# Swapping residues in a nanobody against an Acidobacteriota carrier domain-containing protein

The target was a carrier domain-containing protein from Acidobacteriota.

Target sequence, possibly a single domain: MSDSAASEPRQQRSETFSRLVGLMRASATEEHDWDAVEPGTTTESLGFDSLSILDLLYDVEHEFGVEIEAEEVVEAKTLGDVVRLLEERGAG

Starting nanobody, numbered sequentially along the chain: QVQLVESGGGLVQAGDSLRLSCAASGRTDSRYFMGWFRQALGKEREFVAVIYWRDGYAYYTDSVKGRFTISRDNAKNTVYLQMNSLKPEDTAVYYCARIEKRLGGRITDPGVPAYWGQGTQVTVSS

Structure prediction before any mutation:
Amino acid sequence: MSDSAASEPRQQRSETFSRLVGLMRASATEEHDWDAVEPGTTTESLGFDSLSILDLLYDVEHEFGVEIEAEEVVEAKTLGDVVRLLEERGAG
Amino acid sequence: QVQLVESGGGLVQAGDSLRLSCAASGRTDSRYFMGWFRQALGKEREFVAVIYWRDGYAYYTDSVKGRFTISRDNAKNTVYLQMNSLKPEDTAVYYCARIEKRLGGRITDPGVPAYWGQGTQVTVSS
Repeated sequence: MSDSAASEPRQQRSETFSRLVGLMRASATEEHDWDAVEPGTTTESLGFDSLSILDLLYDVEHEFGVEIEAEEVVEAKTLGDVVRLLEERGAG
Repeated sequence: QVQLVESGGGLVQAGDSLRLSCAASGRTDSRYFMGWFRQALGKEREFVAVIYWRDGYAYYTDSVKGRFTISRDNAKNTVYLQMNSLKPEDTAVYYCARIEKRLGGRITDPGVPAYWGQGTQVTVSS
């Protein structure tokens, strides 16, 4: 049972993804099923607007030790897009 | 160490314009937020505008959108607030901030950890 579940879509999630979700959960003002978020989940669907994304920018730079541009974060649509941006800047 | 010196406040009439300046000392990298907050008599300090230093991306509180513009001058390490079409409700002490928020905090929170300037009074008479 656990072997099949462990080899399914969850294996596509990176450590970077999990850390990003943790930051978003800590900053969220709305209730969400955070265990159900996936790379295709949009930041908008989690209640993050342009201000919330800028706020998150500071948190991700602190957490991941990377430098990214605010415009890049604002233009990202999905959590997967944000993860790709972070990994391109050297986030592990 | 960061020091912030505001200038440009004063007494004006409704409809006038005013430009605030905030000169920062202490060179750092360009990946930080600078902002303006204000506190009217008897009210809590509130967010006005913020700018991301490196690319100049700006965000404003709703009541000032279209009237106020935040900008910066890299060479002078100075942030500006151009205030047009001033209203009596804009009357406040305006504070410049370099924001050093903690994880999970908000850049618009008036209690955000920041280096703060001394404040400059803006008074708008009707």

Every structure and outcome here was predicted by a model, and binding was never measured.

## 1. Arg31Trp

Arg31Trp, in CDR1, underperformed the starting design in silico. The arginine had only grazed target Glu61 and Glu67, and tryptophan found no stable partner. Binder Tyr32 gained contacts with target Tyr58 and Glu61, but two losses may have outweighed them: binder Arg54's salt bridge to target Glu69, and binder Leu103's packing against target Leu23.

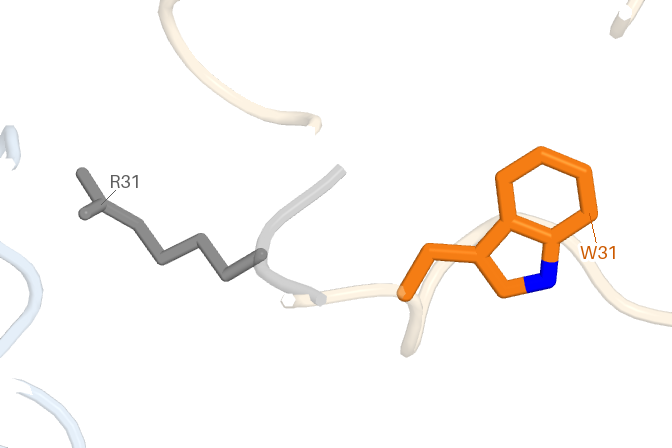
Arg31Trp, with the old side chain (gray) overlaid on the new (orange) and no target residue (otherwise blue) near enough to draw. These views use one predicted model apiece and draw its polar contacts as dashes; the text goes by what most predictions agree on, which may be fewer bonds.

## 2. Tyr59Asn + Ile107Thr

With Tyr59Asn + Ile107Thr, the modelled interface deteriorated. Both original residues had rested on target Leu51, with the tyrosine also covering Leu54. The mutant could not be placed reliably. Smaller polar side chains probably suited these leucines poorly, though neither swap was tested alone.

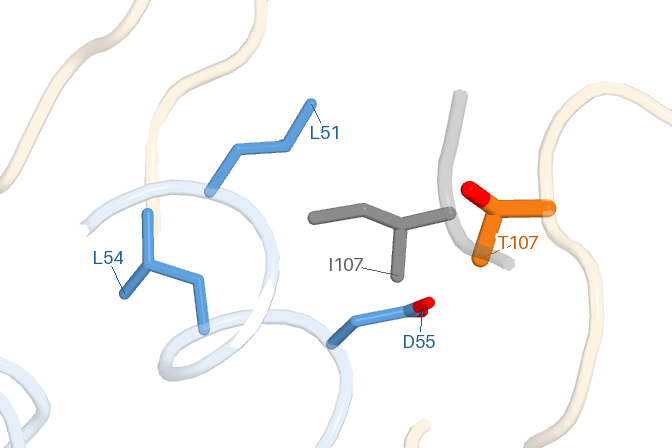
Ile107Thr laid onto the earlier pose, beside target Leu51, Leu54 and Asp55.

## 3. Arg31Val

Arg31Val was less likely to bind than the starting design, by the model. Like tryptophan, valine made no lasting contact, and binder Arg54 and Leu103 again let go of target Glu69 and Leu23. That two such different replacements had the same effect pointed to the missing arginine as the cause.

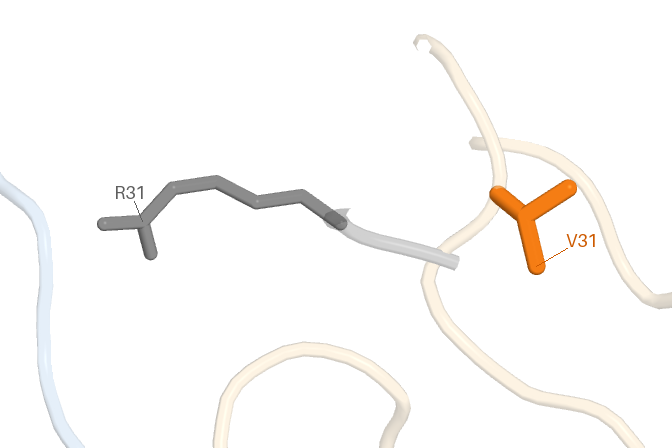
Arg31Val with the old binder overlaid on the new pose and no target residue close enough to show.

## 4. Tyr57Leu

Tyr57Leu, in CDR2, outperformed the start in silico and became the best design so far. Tyrosine had spread across target Leu54, Ala70, Glu71 and Val74, whereas leucine kept only Leu54. Binder Asp55 also lost its hydrogen bond to the target's Ala70 backbone. These losses did not explain the gain, although a smaller hydrophobic residue may have let the nanobody settle differently.

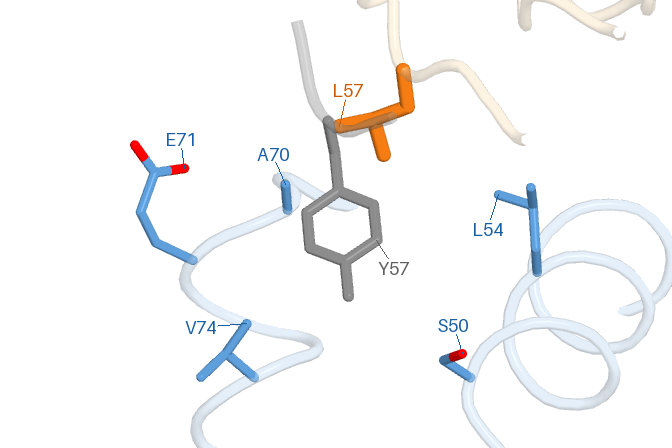
Tyr57Leu among target Ser50, Leu54, Ala70, Glu71 and Val74.

## 5. Arg31Ile

Adding Arg31Ile made the modelled interface deteriorate sharply. In the best design so far, the arginine lay against target Glu61 and hydrogen-bonded to its backbone, while its own backbone bonded to target His62. The mutant had no trustworthy pose, perhaps because a short, branched hydrocarbon offered neither arginine's reach nor its side-chain hydrogen bonds.

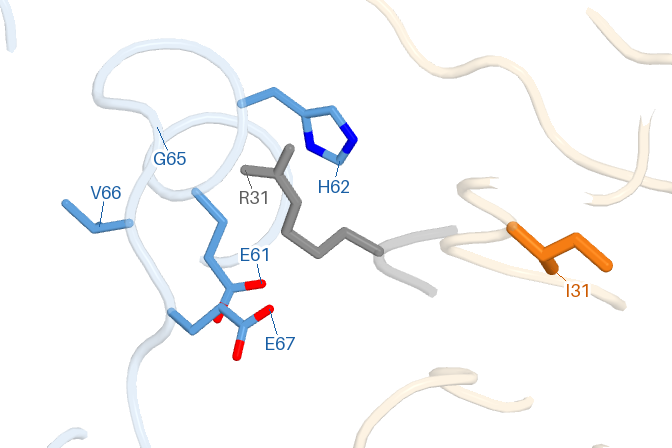
Arg31Ile laid onto the earlier pose, near target Glu61, His62 and Glu67.

## 6. Arg54Lys + Gly105Ser

Arg54Lys + Gly105Ser underperformed the best design so far in silico. Lysine preserved the salt bridge to target Glu61 and the hydrogen bond to the Ile68 backbone, but gave up arginine's bridge to Glu69 and its packing on Glu67. Serine, like glycine, only brushed target Asp55. The visible losses were at binder position 54, but this pair could not separate the two effects.

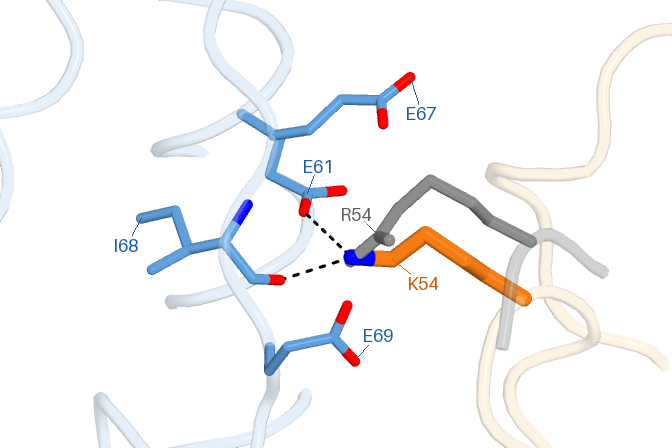
Arg54Lys with target Glu61, Glu67, Ile68 and Glu69.

## 7. Arg106Asn

By the model, Arg106Asn in CDR3 was much less likely to bind. Arginine had formed a salt bridge with target Asp55, which the shorter, neutral asparagine hardly reached. Binder Lys101 picked up a bridge to that aspartate, so the contacts only partly explained the drop. Losing positive charge beside an acidic surface may have contributed.

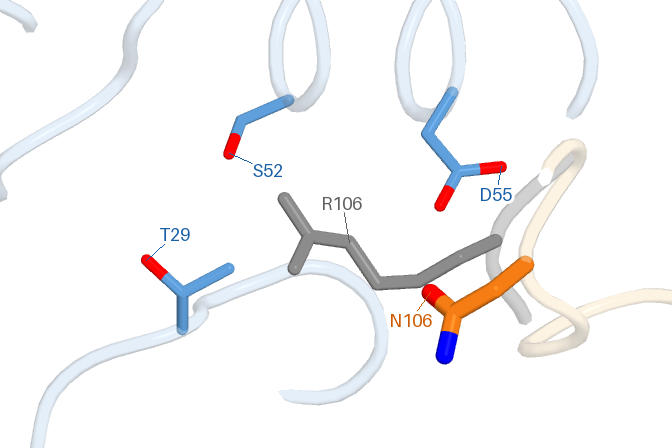
Arg106Asn near target Thr29, Ser52 and Asp55.

## 8. Ile107Trp

Ile107Trp underperformed by a wide margin in silico. Isoleucine had nestled against target Leu51, Leu54 and Asp55, with its backbone hydrogen-bonded to the aspartate. The model found no convincing placement for the mutant, possibly because the indole was too bulky for that site.

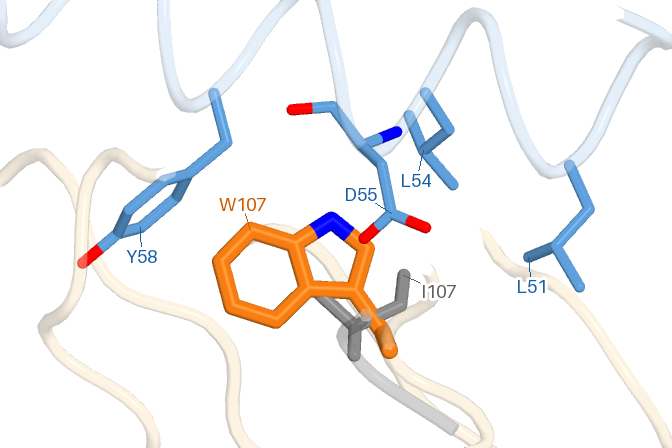
Ile107Trp laid onto the earlier pose, with target Leu51, Leu54, Asp55 and Tyr58.

## 9. Asp55Asn

The modelled interface improved with the binder swap Asp55Asn, which was carried forward alongside Tyr57Leu. The aspartate had held no steady contact, while asparagine lightly touched target Leu57 and Glu69. The backbone of binder Lys101 also gained a hydrogen bond to target Tyr58. The likely benefit was removing a negative charge near target Glu69 while keeping almost the same shape.

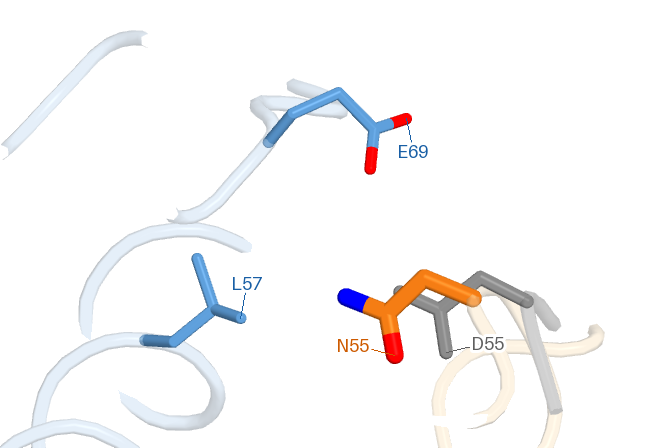
Asp55Asn beside target Leu57 and Glu69.

## 10. Arg31Ile + Arg106Ser

Arg31Ile + Arg106Ser was far less likely to bind than the new best design, by the model. Isoleucine leaned on target Tyr58 and His62 but lacked the hydrogen bonds that binder Arg31 had made to target Glu61 and His62. Binder Arg106 had only skimmed the target in this design, and serine did no more. The blame could not be divided, though replacing either arginine had already proved costly.

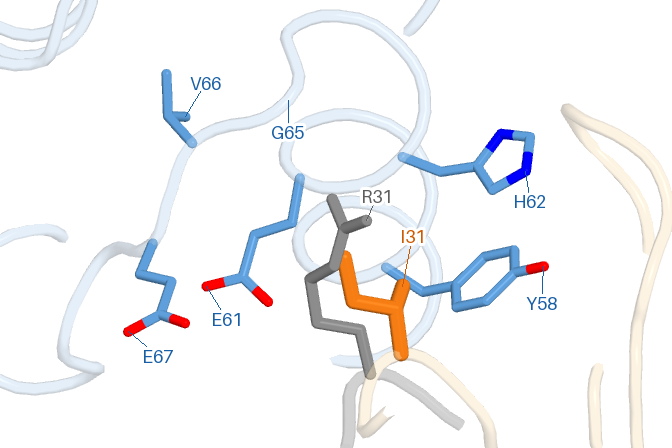
Arg31Ile with target Tyr58, Glu61, His62 and their neighbours.

## 11. Arg54Lys

On its own, Arg54Lys underperformed in silico. Lysine again held target Glu61 and the Ile68 backbone while losing Glu67 and Glu69. Positive charge alone seemed insufficient, presumably because arginine's broad guanidinium could span two carboxylates where lysine's amine served only one.

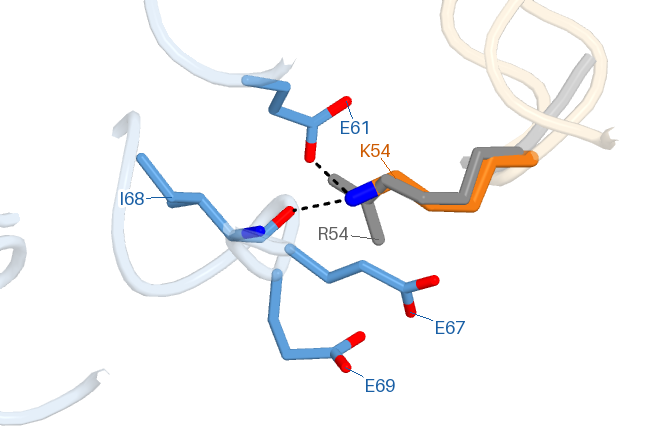
Arg54Lys facing target Glu61, Glu67, Ile68 and Glu69.

## 12. Arg54Asp + Gly104Tyr

The modelled interface deteriorated severely with Arg54Asp + Gly104Tyr. Aspartate kept none of arginine's contacts, including the bridges to target Glu61 and Glu69. Tyrosine lost glycine's backbone hydrogen bond to target Asp59, and binder Lys101 came away from target Tyr58. Charge repulsion in CDR2 and crowding in CDR3 were both plausible causes.

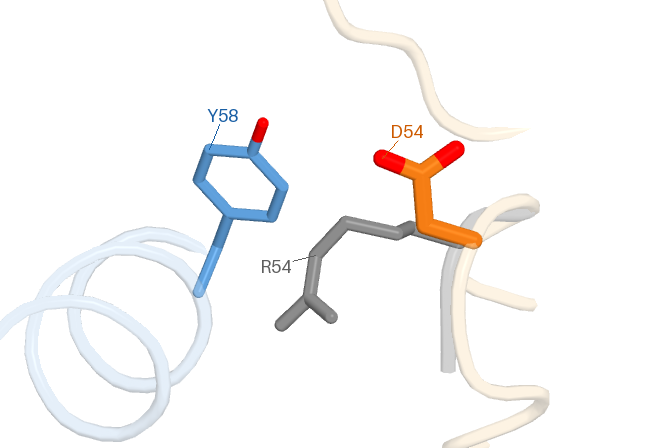
Arg54Asp with the old binder overlaid on the new pose, and target Tyr58.

## 13. Tyr52Thr

Tyr52Thr left the nanobody much less likely to bind, by the model. Tyrosine had lain against target Leu57, Tyr58 and Glu61 and hydrogen-bonded to the glutamate. No dependable pose emerged for the mutant. Threonine also has a hydroxyl, but was probably too short to supply either the packing or the bond.

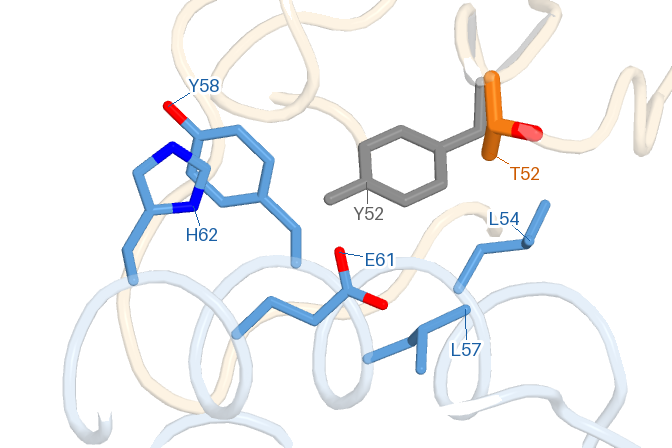
Tyr52Thr laid onto the earlier pose, near target Leu57, Tyr58 and Glu61.

## 14. Tyr52Met

Tyr52Met underperformed heavily in silico. Methionine reached target Leu57 and Glu61, but lost the contact with Tyr58 and the hydrogen bond to Glu61. Hydrophobic length apparently could not stand in for a flat ring with a polar tip.

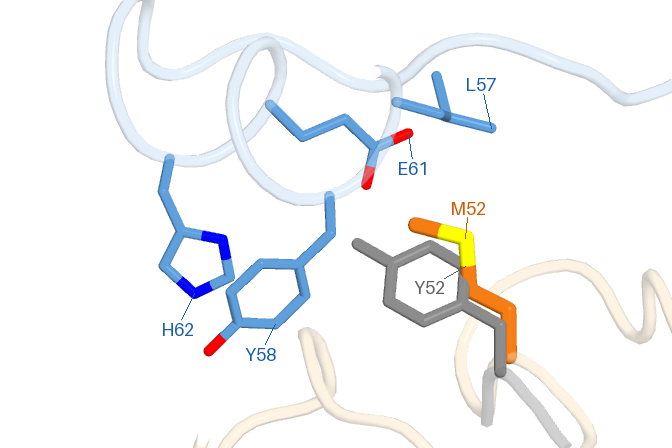
Tyr52Met with target Leu57, Tyr58, Glu61 and His62.

## 15. Phe33Tyr

With Phe33Tyr in CDR1, the modelled interface deteriorated greatly. Phenylalanine had sat against target Leu54 and Tyr58, and the mutant could not be positioned with any certainty. The only addition was a hydroxyl, which suggested a snug site with no room or partner for a polar group.

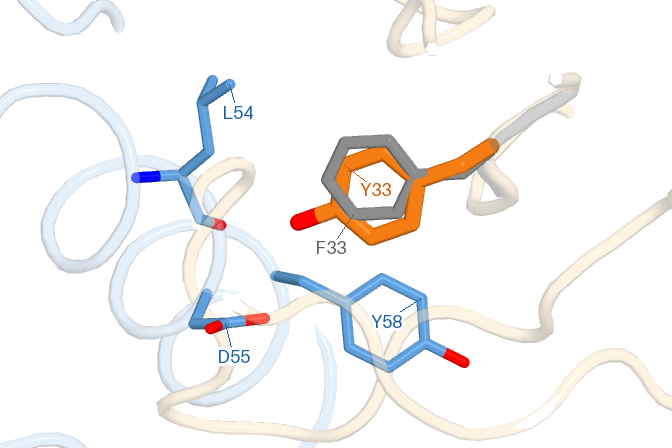
Phe33Tyr laid onto the earlier pose, beside target Leu54, Asp55 and Tyr58.

## 16. Asn55Asp + Tyr59Phe

By the model, Asn55Asp + Tyr59Phe was far less likely to bind. The restored aspartate hydrogen-bonded to the target's Ala70 backbone but put a negative charge next to Glu69, which asparagine had merely grazed. Phenylalanine kept tyrosine's contact with target Leu51 and added Leu54. Repulsion would agree with mutant 9, though removing the tyrosine hydroxyl may also have mattered.

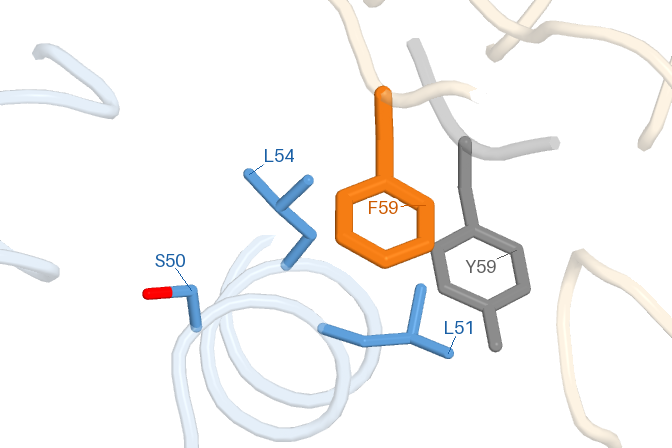
Tyr59Phe with target Ser50, Leu51 and Leu54.

## 17. Leu103Arg

Leu103Arg performed about level with the best design so far in silico and was not kept. Leucine had rested against target Asp59, whereas arginine lay on Ala26 and formed a salt bridge with Glu63. The new interactions appeared to offset the old one, with no net gain.

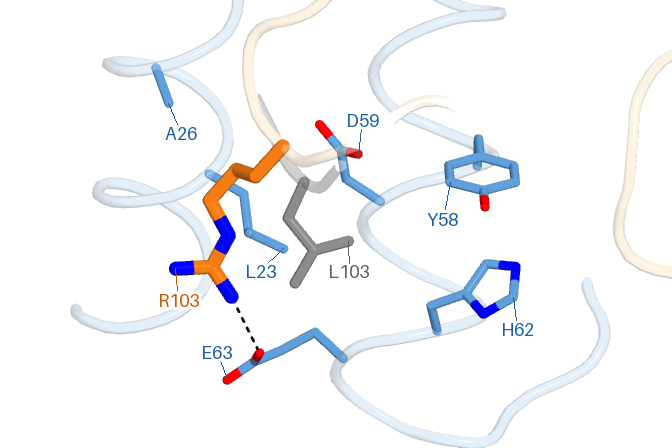
Leu103Arg near target Leu23, Ala26, Asp59 and Glu63.

## 18. Tyr52Arg

Tyr52Arg underperformed in silico. Arginine stayed against target Leu57, bridged Glu61 and Glu69, and bonded to the Ile68 backbone, while binder Asn55 gained a hydrogen bond to target Glu69. As with methionine, however, the contact with target Tyr58 disappeared. The new salt bridges may have added little, since binder Arg54 already served the same partners.

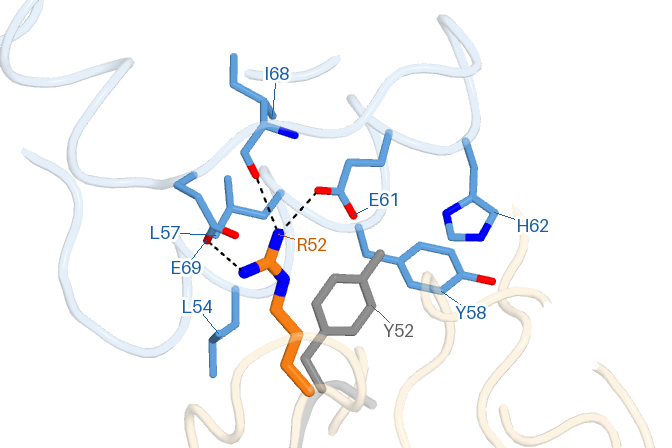
Tyr52Arg among target Leu57, Tyr58, Glu61, Ile68 and Glu69.

## 19. Leu103Ile + Ile107Phe

Leu103Ile + Ile107Phe improved the modelled interface, and both swaps were kept. Binder Ile103 retained the contact with target Asp59 and added Leu23. Binder Phe107 preserved the packing on target Leu51, Leu54 and Asp55, along with the backbone hydrogen bond to that aspartate. Either swap could have improved the hydrophobic fit, and neither was isolated.

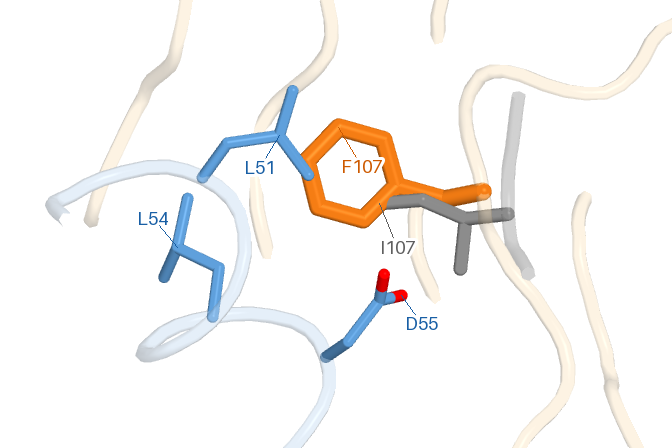
Ile107Phe against target Leu51, Leu54 and Asp55.

## The final design

The overall best carried Asp55Asn + Tyr57Leu + Leu103Ile + Ile107Phe. It far outperformed the starting nanobody in silico, and its interface was predicted with confidence.

Final sequence: QVQLVESGGGLVQAGDSLRLSCAASGRTDSRYFMGWFRQALGKEREFVAVIYWRNGLAYYTDSVKGRFTISRDNAKNTVYLQMNSLKPEDTAVYYCARIEKRIGGRFTDPGVPAYWGQGTQVTVSS

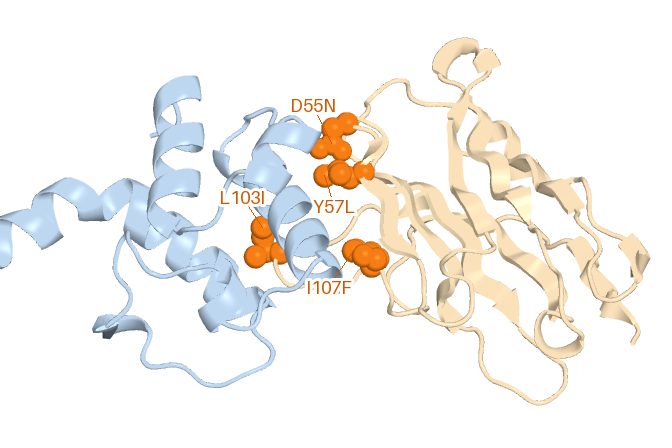
The final complex, with the target pale blue, the binder pale orange and the side chains that differ from the start as orange spheres.

## What this target wants from a binder

The predictions favored closely fitted hydrophobic cover for target Leu51, Leu54 and Tyr58. Binder Phe33, Leu57 and Phe107 supplied it, with Tyr59 and Thr108 also meeting target Leu51. Size and polarity seemed to matter: in the binder, leucine surpassed tyrosine at 57, while tryptophan at 107 or an extra hydroxyl at 33 was very costly. At binder position 52, tyrosine beat every replacement tried, combining ring packing with a hydrogen bond to target Glu61.

Around that patch, the model preferred positive charges and hydrogen-bond donors. Binder Arg54 spanned target Glu61 and Glu69, binder Lys101 paired with target Asp55 and Asp59, and binder Arg31 engaged target Glu61, His62 and the Val66 backbone. Binder Arg106 was worth keeping despite its sparse contacts, and Gly104 offered a backbone bond to target Asp59. Binder position 103 was more tolerant, accepting isoleucine or arginine.

The predictions argued against removing the arginines at binder positions 31, 54 and 106, and against placing an acid near target Glu69, where neutral asparagine at binder position 55 did better.